Client: The target is a STAS domain-containing protein from Streptomyces: MDATEPIVLVVRGRLAMADTARLCEELTVQITTRGAADGTGAIGEAICDVGGLVRPDLVAVNTLARLHLTARRHGLRLRLRGADRELHLLLGLVGLSVLAEEARP

The starting nanobody, numbered sequentially along its chain, is: QVQLQESGGGLVQAGGSLRLTCALSERIFRFNALGWFRQPPGKEREFVASLRLANGDTHYTDSVKGRFTISRDNAENTLYLQMNSLKTEDTAVYYCAAQNKISVDPRDEFDYWGQGTQVTVSS

Modelled complex:
């Protein structure tokens, strides 16, 4: 595991409101920990694997939007992996279609 | 290379206590979470406990709540499992594990594993 590998978040099941703050906190900790440990300070992207997300809804969209903003705050691009058609449509409705671009492994 | 090494297993009488130790070759904060799993004789490996490193949250399987405590020592780069009020059904090989990916489920995505330490609880 080297410092140039993307940070990976894995979502399985249904997201709850409590998950939003916790995931953003964990992302922030990983960004700062990997930057400090690496000594380069550069992490290019974070990948959120949503292939296991069950019944995406507004809570899920809110969580992804906040993860997106958290990553941007630290100079990273958040990319989704495994988004289904329903999630793509929900992201489009709220103006977050850029997140729906497929991340390559 | 990430290496995890368990120690502290052994034979103990029911009602007794045992403390398992896991030494990690990497700084603990490289991981999102650390955890303990166990494999009882003839059964599949099962989740015991986890510790999320960002905020210190702990999670336990129901059968060990109130009896087992997961903890860490950052300076020693070590994870612990304190096991009290041991029962014969706690007999298993216990594994230390580390989660590199951020996961919603505290029991999933553990990618690094130790070789295990045997705990045997006699009646």
């Amino acid at each position: 595991m080297d410092a140039t590998e993307p940070i990976v978040l894995v979502v399985r099941g249904r997201l709850a409101m409590a998950d939003t703050a916790r995931l953003c906190e964990e992302l922030t900790v990983q960004i700062t920990t990997r930057g400090a440990a690496d000594g380069t300070g550069a992490i290019g992207e974070a990948i959120c694997d949503v292939g296991g997300l069950v019944r995406p809804d507004l809570v899920a969209v809110n969580t992804l939007a906040r993860l997106h903003l958290t990553a941007r705050r630290h100079g990273l691009r958040l990319r989704l992996r495994g988004a289904d058609r329903e999630l793509h449509l929900l992201l489009g409705l709220v103006g977050l279609s850029v997140l729906a671009e497929e991340a390559r492994p | 290379q990430v290496q995890l090494q368990e120690s502290g297993g052994g034979l103990v009488q029911a009602g007794g206590s045992l403390r398992l130790t896991c030494a990690l070759s990497e700084r603990i904060f490289r991981f999102n979470a650390l955890g303990w799993f166990r494999q009882p004789p003839g059964k599949e490996r099962e989740f015991v406990a986890s510790l999320r490193l960002a905020n210190g949250d702990t999670h336990y399987t129901d059968s060990v709540k109130g009896r087992f405590t997961i903890s860490r020592d950052n300076a020693e780069n070590t994870l612990y499992l304190q096991m009290n009020s041991l029962k014969t059904e706690d007999t298993a090989v216990y594994y230390c594990a580390a989660q590199n990916k951020i996961s919603v489920d505290p029991r999933d995505e553990f990618d690094y594993w130790g070789q295990g330490t045997q705990v045997t609880v006699s009646s």

Consultant: None of these binders has been made or tested, so every structure and binding effect is a prediction.

Client: What does D108->E/E109->D, in the binder's CDR3, do?

Consultant: Computed binding goes up, and this mutant becomes the incumbent. D109 keeps the salt bridge to target R12 and the contact with target V10 that E109 had, while position 108 gives up a marginal touch on R12. The shorter acid may hold the arginine in a better geometry, but the contacts hardly change, and neither replacement can be credited alone.

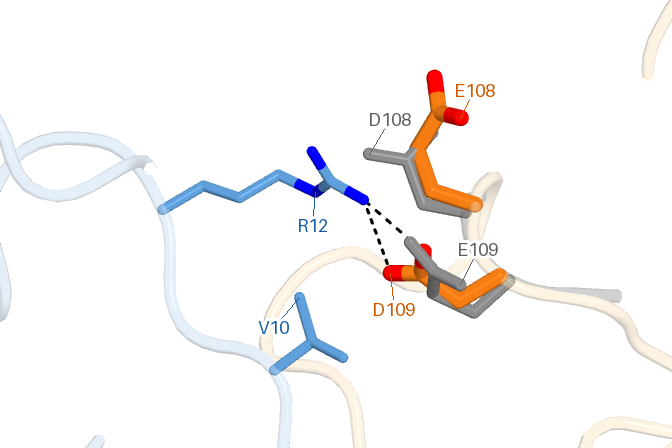
D108->E/E109->D near target V10 and R12, with old side chains gray, new ones orange and target residues blue. The close-ups each come from a single predicted structure, whose polar contacts are dashed; only those that persist from model to model count as bonds in the text.

Client: What about R52->E/A54->W in CDR2 with K101->M/I102->V in CDR3?

Consultant: Predicted affinity is far lower, and no reliable bound structure emerges. In the incumbent, R52 forms a salt bridge with target E26, despite lying near the positive target R22. A glutamate would suit R22 but repel E26. Binder I102, which lies against target L9, E26, L27 and Q30, also loses a carbon. Either change could contribute.

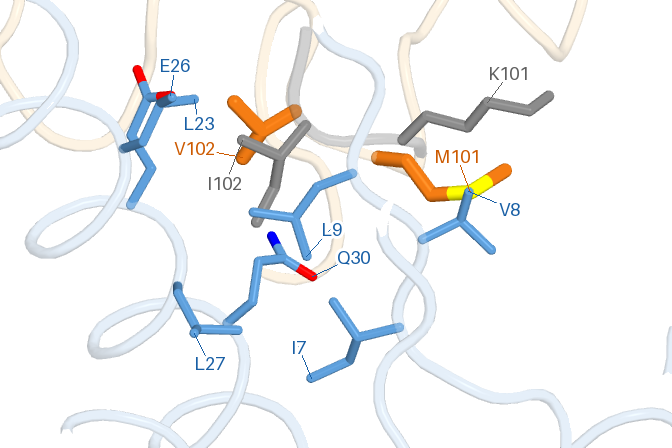
K101->M/I102->V laid onto the incumbent's pose, near target V8, L9, E26, L27 and Q30.

Client: And R52->Y/K101->T/S103->I/P106->D?

Consultant: This is predicted to be very harmful, leaving the binding mode uncertain. Tyrosine cannot reproduce the salt bridge of binder R52, and threonine is much shorter than K101, whose long side chain rests on target V8 and V10. Binder S103 and P106 have little or no target contact, though they may shape CDR3.

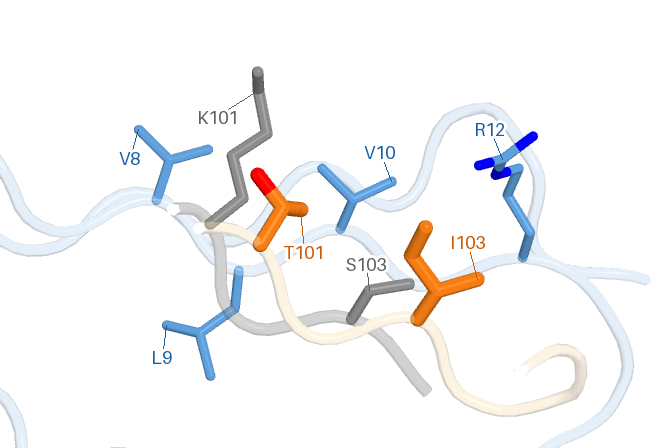
K101->T/S103->I near target V8, L9, V10 and R12.

Client: How does F29->S/L53->W/K101->P/S103->V, spanning all three CDRs, fare?

Consultant: It is expected to reduce affinity sharply, with no dependable placement on the target. Binder F29, L53 and S103 contribute little direct contact, so K101->P is a natural suspect. Proline removes the long side chain and constrains the backbone just where binder I102 hydrogen bonds to the target strand at V8 and V10. That remains an inference.

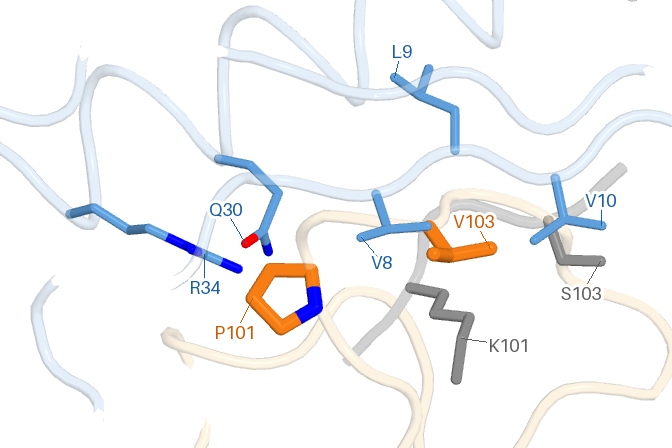
K101->P/S103->V laid onto the incumbent's pose, near target V8, L9 and V10.

Client: What happens with F29->W/F31->Y in CDR1 and S103->P/V104->Y in CDR3?

Consultant: Computed binding drops steeply, and the complex is too uncertain to read. In the incumbent, V104 extends the backbone pairing at target V10 and lies against target V11. A proline before it and a bulky ring in its place could distort that stretch. The CDR1 changes may also matter, since the backbone of binder F31 hydrogen bonds to target Q30.

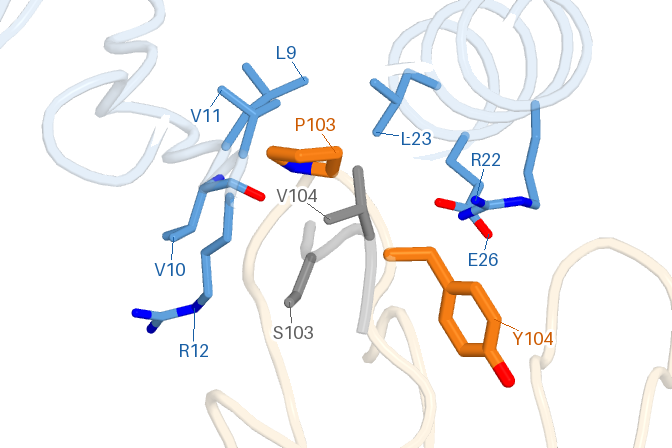
S103->P/V104->Y near target V10, V11, R12 and L23.

Client: What does V104->N do by itself?

Consultant: It is predicted to be harmless but no better, so the incumbent keeps valine. The asparagine retains the backbone bond to target V10 and the contact with V11, reaches target L15 and L23, and hydrogen bonds to the backbone of R12. The cost of partly burying a polar group may offset those additions.

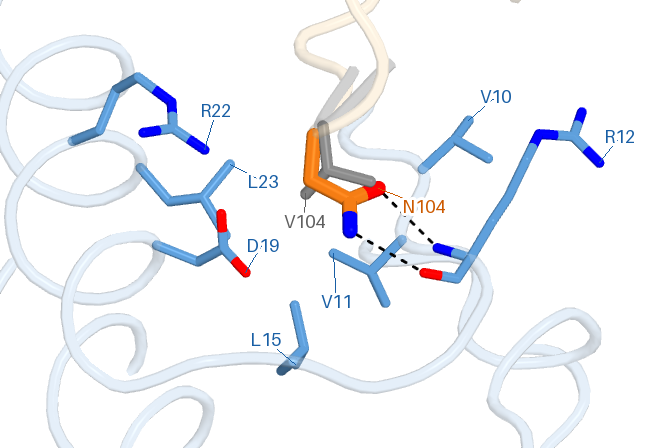
V104->N among target V10, V11, R12, L15 and L23.

Client: And I102->L, in the middle of CDR3?

Consultant: Predicted affinity is much lower, and the model cannot settle on a bound arrangement. Binder I102 pairs its backbone with target V8 and V10 while its side chain fits between strand residue L9 and helix residues E26, L27 and Q30. Leucine is equally large and hydrophobic but branches farther from the backbone. Shape therefore seems decisive, perhaps along with isoleucine's preference for an extended strand.

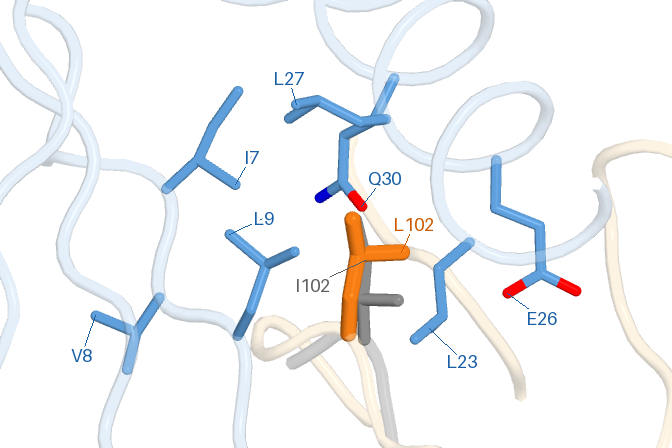
I102->L near target V8, L9, E26, L27 and Q30.

Client: What comes of F29->P/A33->G/L53->T/S103->V?

Consultant: The combination is expected to enhance affinity and becomes the incumbent. Binder P29 makes a backbone hydrogen bond to target Q30, which F29 only grazed, and V103 makes one to target R22. G33 and T53, like their predecessors, have no stable target contact.

Elsewhere, binder N32 meets target Q30 and A54 meets E26, while V104 loses its backbone bond to V10, R52 its packing on R22, and I102 its contact with Q30. The loops appear to resettle, and no single replacement can take the credit.

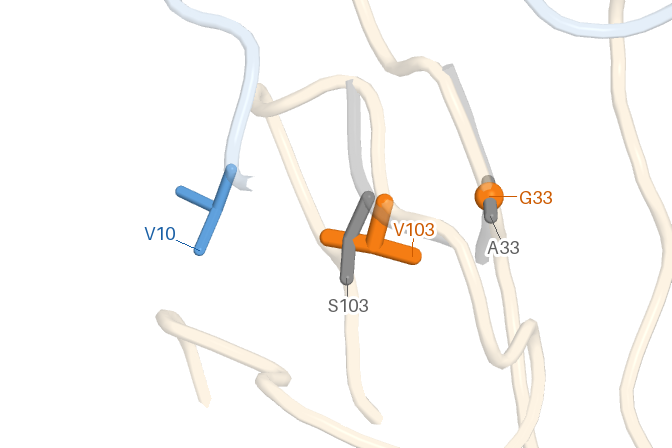
A33->G/S103->V, with target V10 drawn.

Client: Does N55->S in CDR2 matter?

Consultant: Computed binding is about unchanged, and N55 stays. The asparagine only brushes target E25, and serine makes no lasting contact. Binder R52 regains its packing on target R22 without evident benefit. Position 55 looks peripheral.

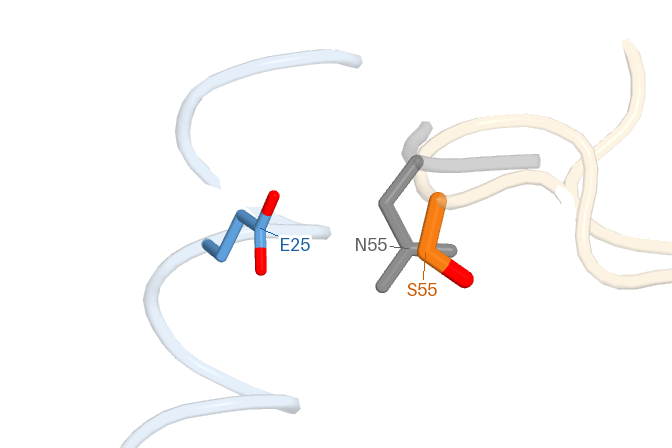
N55->S beside target E25.

Client: What about Q99->G, near the base of CDR3?

Consultant: It is predicted to be neutral and is not carried forward. Neither side of the replacement has a stable target contact. Binder E108 gains a salt bridge with target R12, and binder R30 moves away from the like-charged target R34. Both look favorable, so the contacts do not explain the flat result.

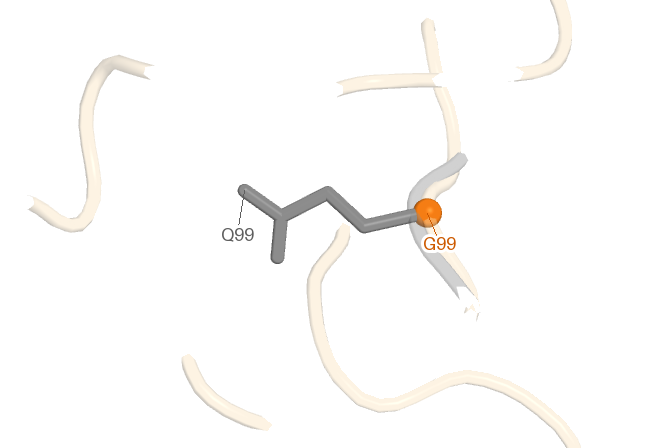
Q99->G, with no target residue close enough to draw.

Client: And N100->G, next door?

Consultant: Predicted affinity is higher, making this the new incumbent. N100 only skims target R34, and glycine only skims M1 and R34, so the gain is probably indirect. Binder V2 now rests on target M1, R52 on R22 and I102 on Q30, although the N32 contact with Q30 and the V103 bond to R22 disappear. Glycine may free space or allow a backbone turn that seats CDR3 better.

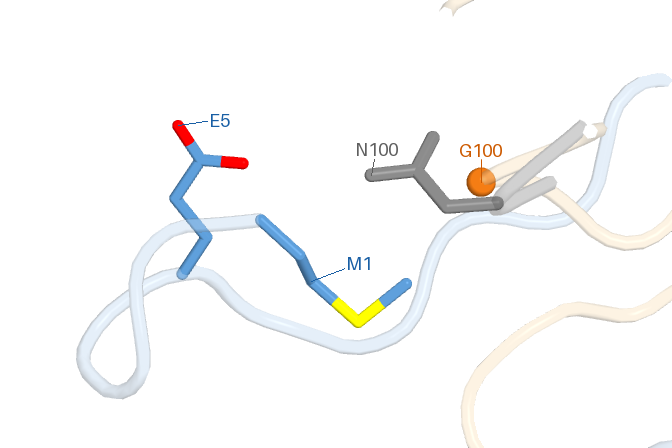
N100->G near target M1 and E5.

Client: What is the effect of F31->R in CDR1?

Consultant: It is predicted to be strongly harmful, and no credible complex remains. Binder F31 now lies against target M1, a good nonpolar partner for an aromatic ring. Arginine removes that ring and adds positive charge near binder R30 and target R34. Lost packing, repulsion or an altered loop could each be responsible.

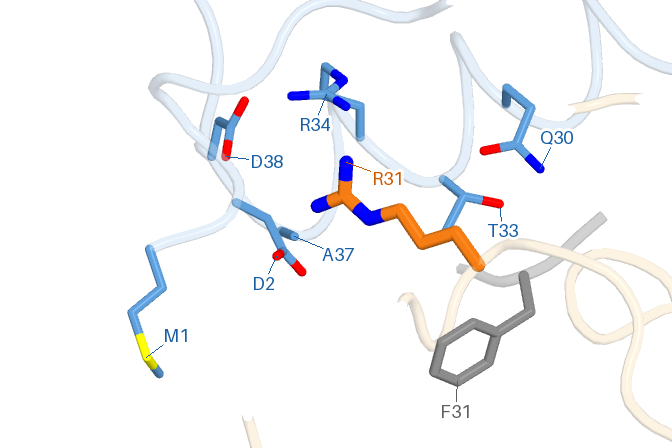
F31->R near target M1, D2, Q30, T33 and R34.

Client: How about R30->F/A54->R/K101->F/Y112->F?

Consultant: Computed binding falls a long way, with no trustworthy structure to inspect. Phenylalanine would end the repulsion between binder R30 and target R34, but that arginine also packs against target M1, T33 and R34. Meanwhile, binder A54 at target V29 and K101 at V8 and V10 both get bulkier, and Y112 at M1 loses its hydroxyl. The damage cannot be assigned to one site.

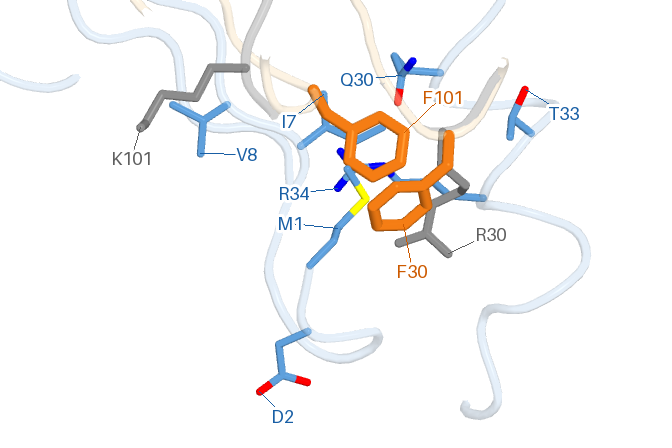
R30->F/K101->F laid onto the incumbent's pose, near target M1, V8, T33 and R34.

Client: What does A54->V/E108->P give?

Consultant: It is expected to reduce affinity greatly. Binder V54 keeps the contact with target V29 and adds E25, while P108 loses a faint touch on target R12. Binder R30 and N32 gain contacts with target Q30 and V104 recovers its backbone bond to V10, but V2 and F31 both leave target M1. Valine may nudge the binder off its seat, or proline may bend CDR3. Either way, added contacts need not improve a design.

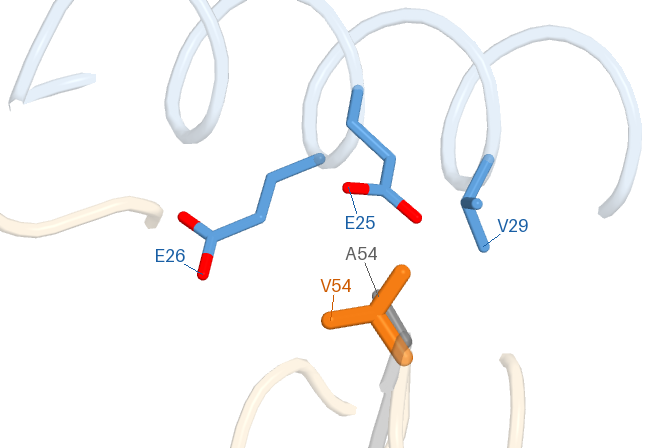
A54->V beside target E25, E26 and V29.

Client: And I102->F/Y112->R, both in CDR3?

Consultant: Predicted affinity is far lower, and the binder's placement is unresolved. Phenylalanine puts a broad ring where even leucine is poorly tolerated, between target L9 and the helix. That could suffice, but Y112->R also takes an aromatic partner away from target M1.

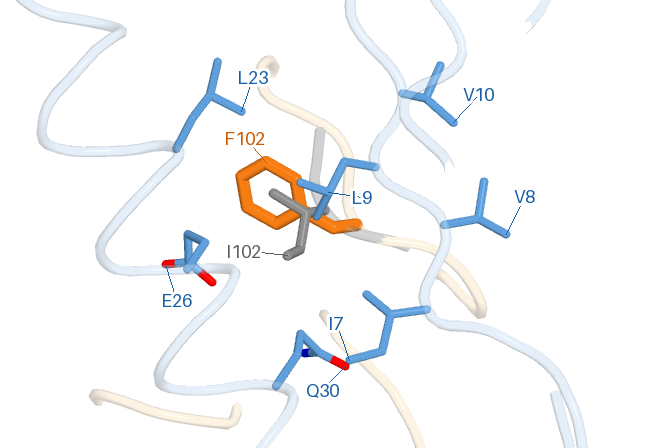
I102->F near target V8, L9, V10, L23, E26 and Q30.

Client: What about R27->Q in CDR1?

Consultant: It is predicted to be harmless, with no gain, so the incumbent stands. Binder R27 makes only glancing contact with target T33, and glutamine makes none that persists. The charge at this edge position seems dispensable.

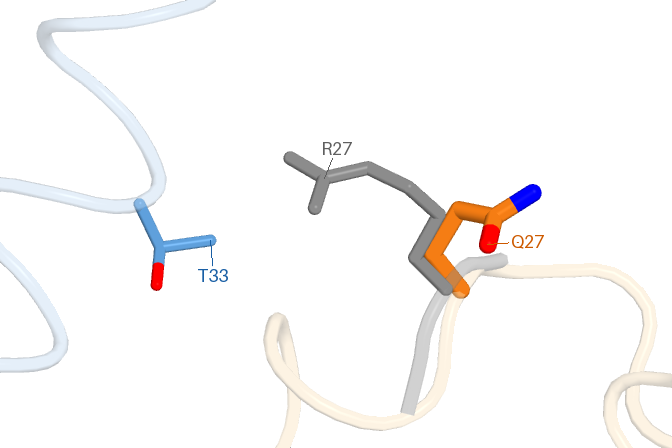
R27->Q beside target T33.

Client: How does P29->S/D105->P compare?

Consultant: Computed binding goes down, and the mutant is not kept. Binder S29 preserves proline's backbone bond to target Q30 and its contact with T33. P105 grazes target R12, where D105 had no stable contact. Binder V103 and V104 gain backbone hydrogen bonds, yet V2 leaves target M1 and I102 leaves Q30. Those losses, or altered loop stiffness, may outweigh the new bonds.

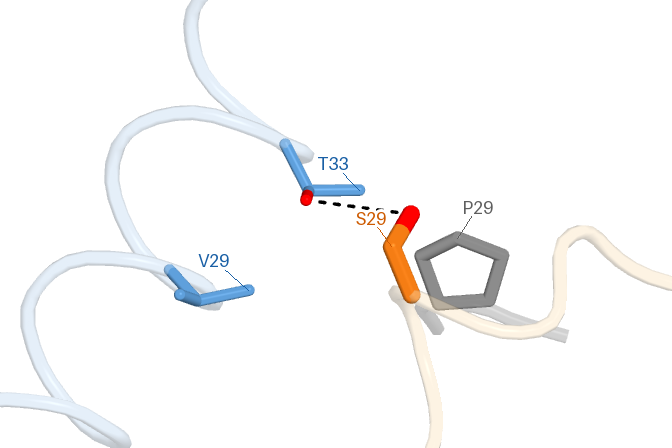
P29->S near target V29 and T33.

Client: Which design comes out best overall?

Consultant: The one carrying F29->P/A33->G/L53->T/N100->G/S103->V/D108->E/E109->D. Its predicted affinity is far higher than the starting design's, though the modelled interface is only moderately certain.

Its sequence is: QVQLQESGGGLVQAGGSLRLTCALSERIPRFNGLGWFRQPPGKEREFVASLRTANGDTHYTDSVKGRFTISRDNAENTLYLQMNSLKTEDTAVYYCAAQGKIVVDPREDFDYWGQGTQVTVSS

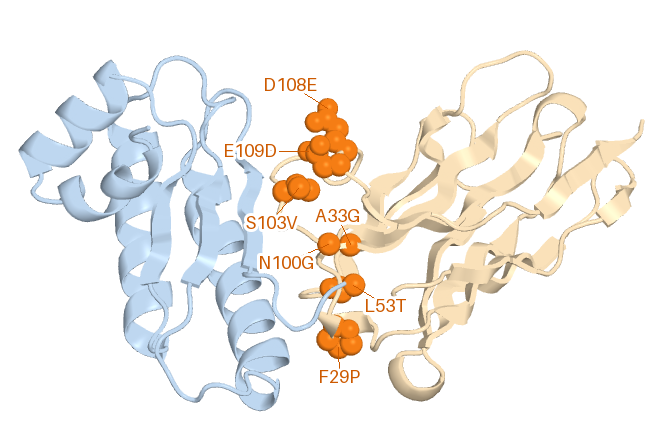
The whole final complex, with the target pale blue, the binder pale orange and side chains differing from the start as orange spheres.

Client: So what does this target want from a binder?

Consultant: The predictions favor a CDR3 that pairs with the target strand at V8 and V10, with isoleucine at 102 fitted between L9 and the helix. Around it, they favor glycine at 100, the long lysine at 101 over V8 and V10, and aspartate at 109 facing target R12. Position 104 accepts valine or asparagine.

In CDR2, the favored design keeps arginine at 52 for target E26 and a small alanine at 54 against V29. Binder V2, R30, F31 and Y112 gather around target M1, while P29 meets Q30 and T33. The evidence is most direct at binder positions 31, 100 and 102. The preferences at 29, 30, 52, 54, 101, 109 and 112 rest on combined replacements.

The predictions argue against leucine at 102 and arginine at 31, and less directly against other shapes at 102, extra bulk at 54 and new prolines in CDR3. They also caution against trading packing on target M1 for extra hydrogen bonds, while the replacements tried at binder 27, 55 and 99 make little difference.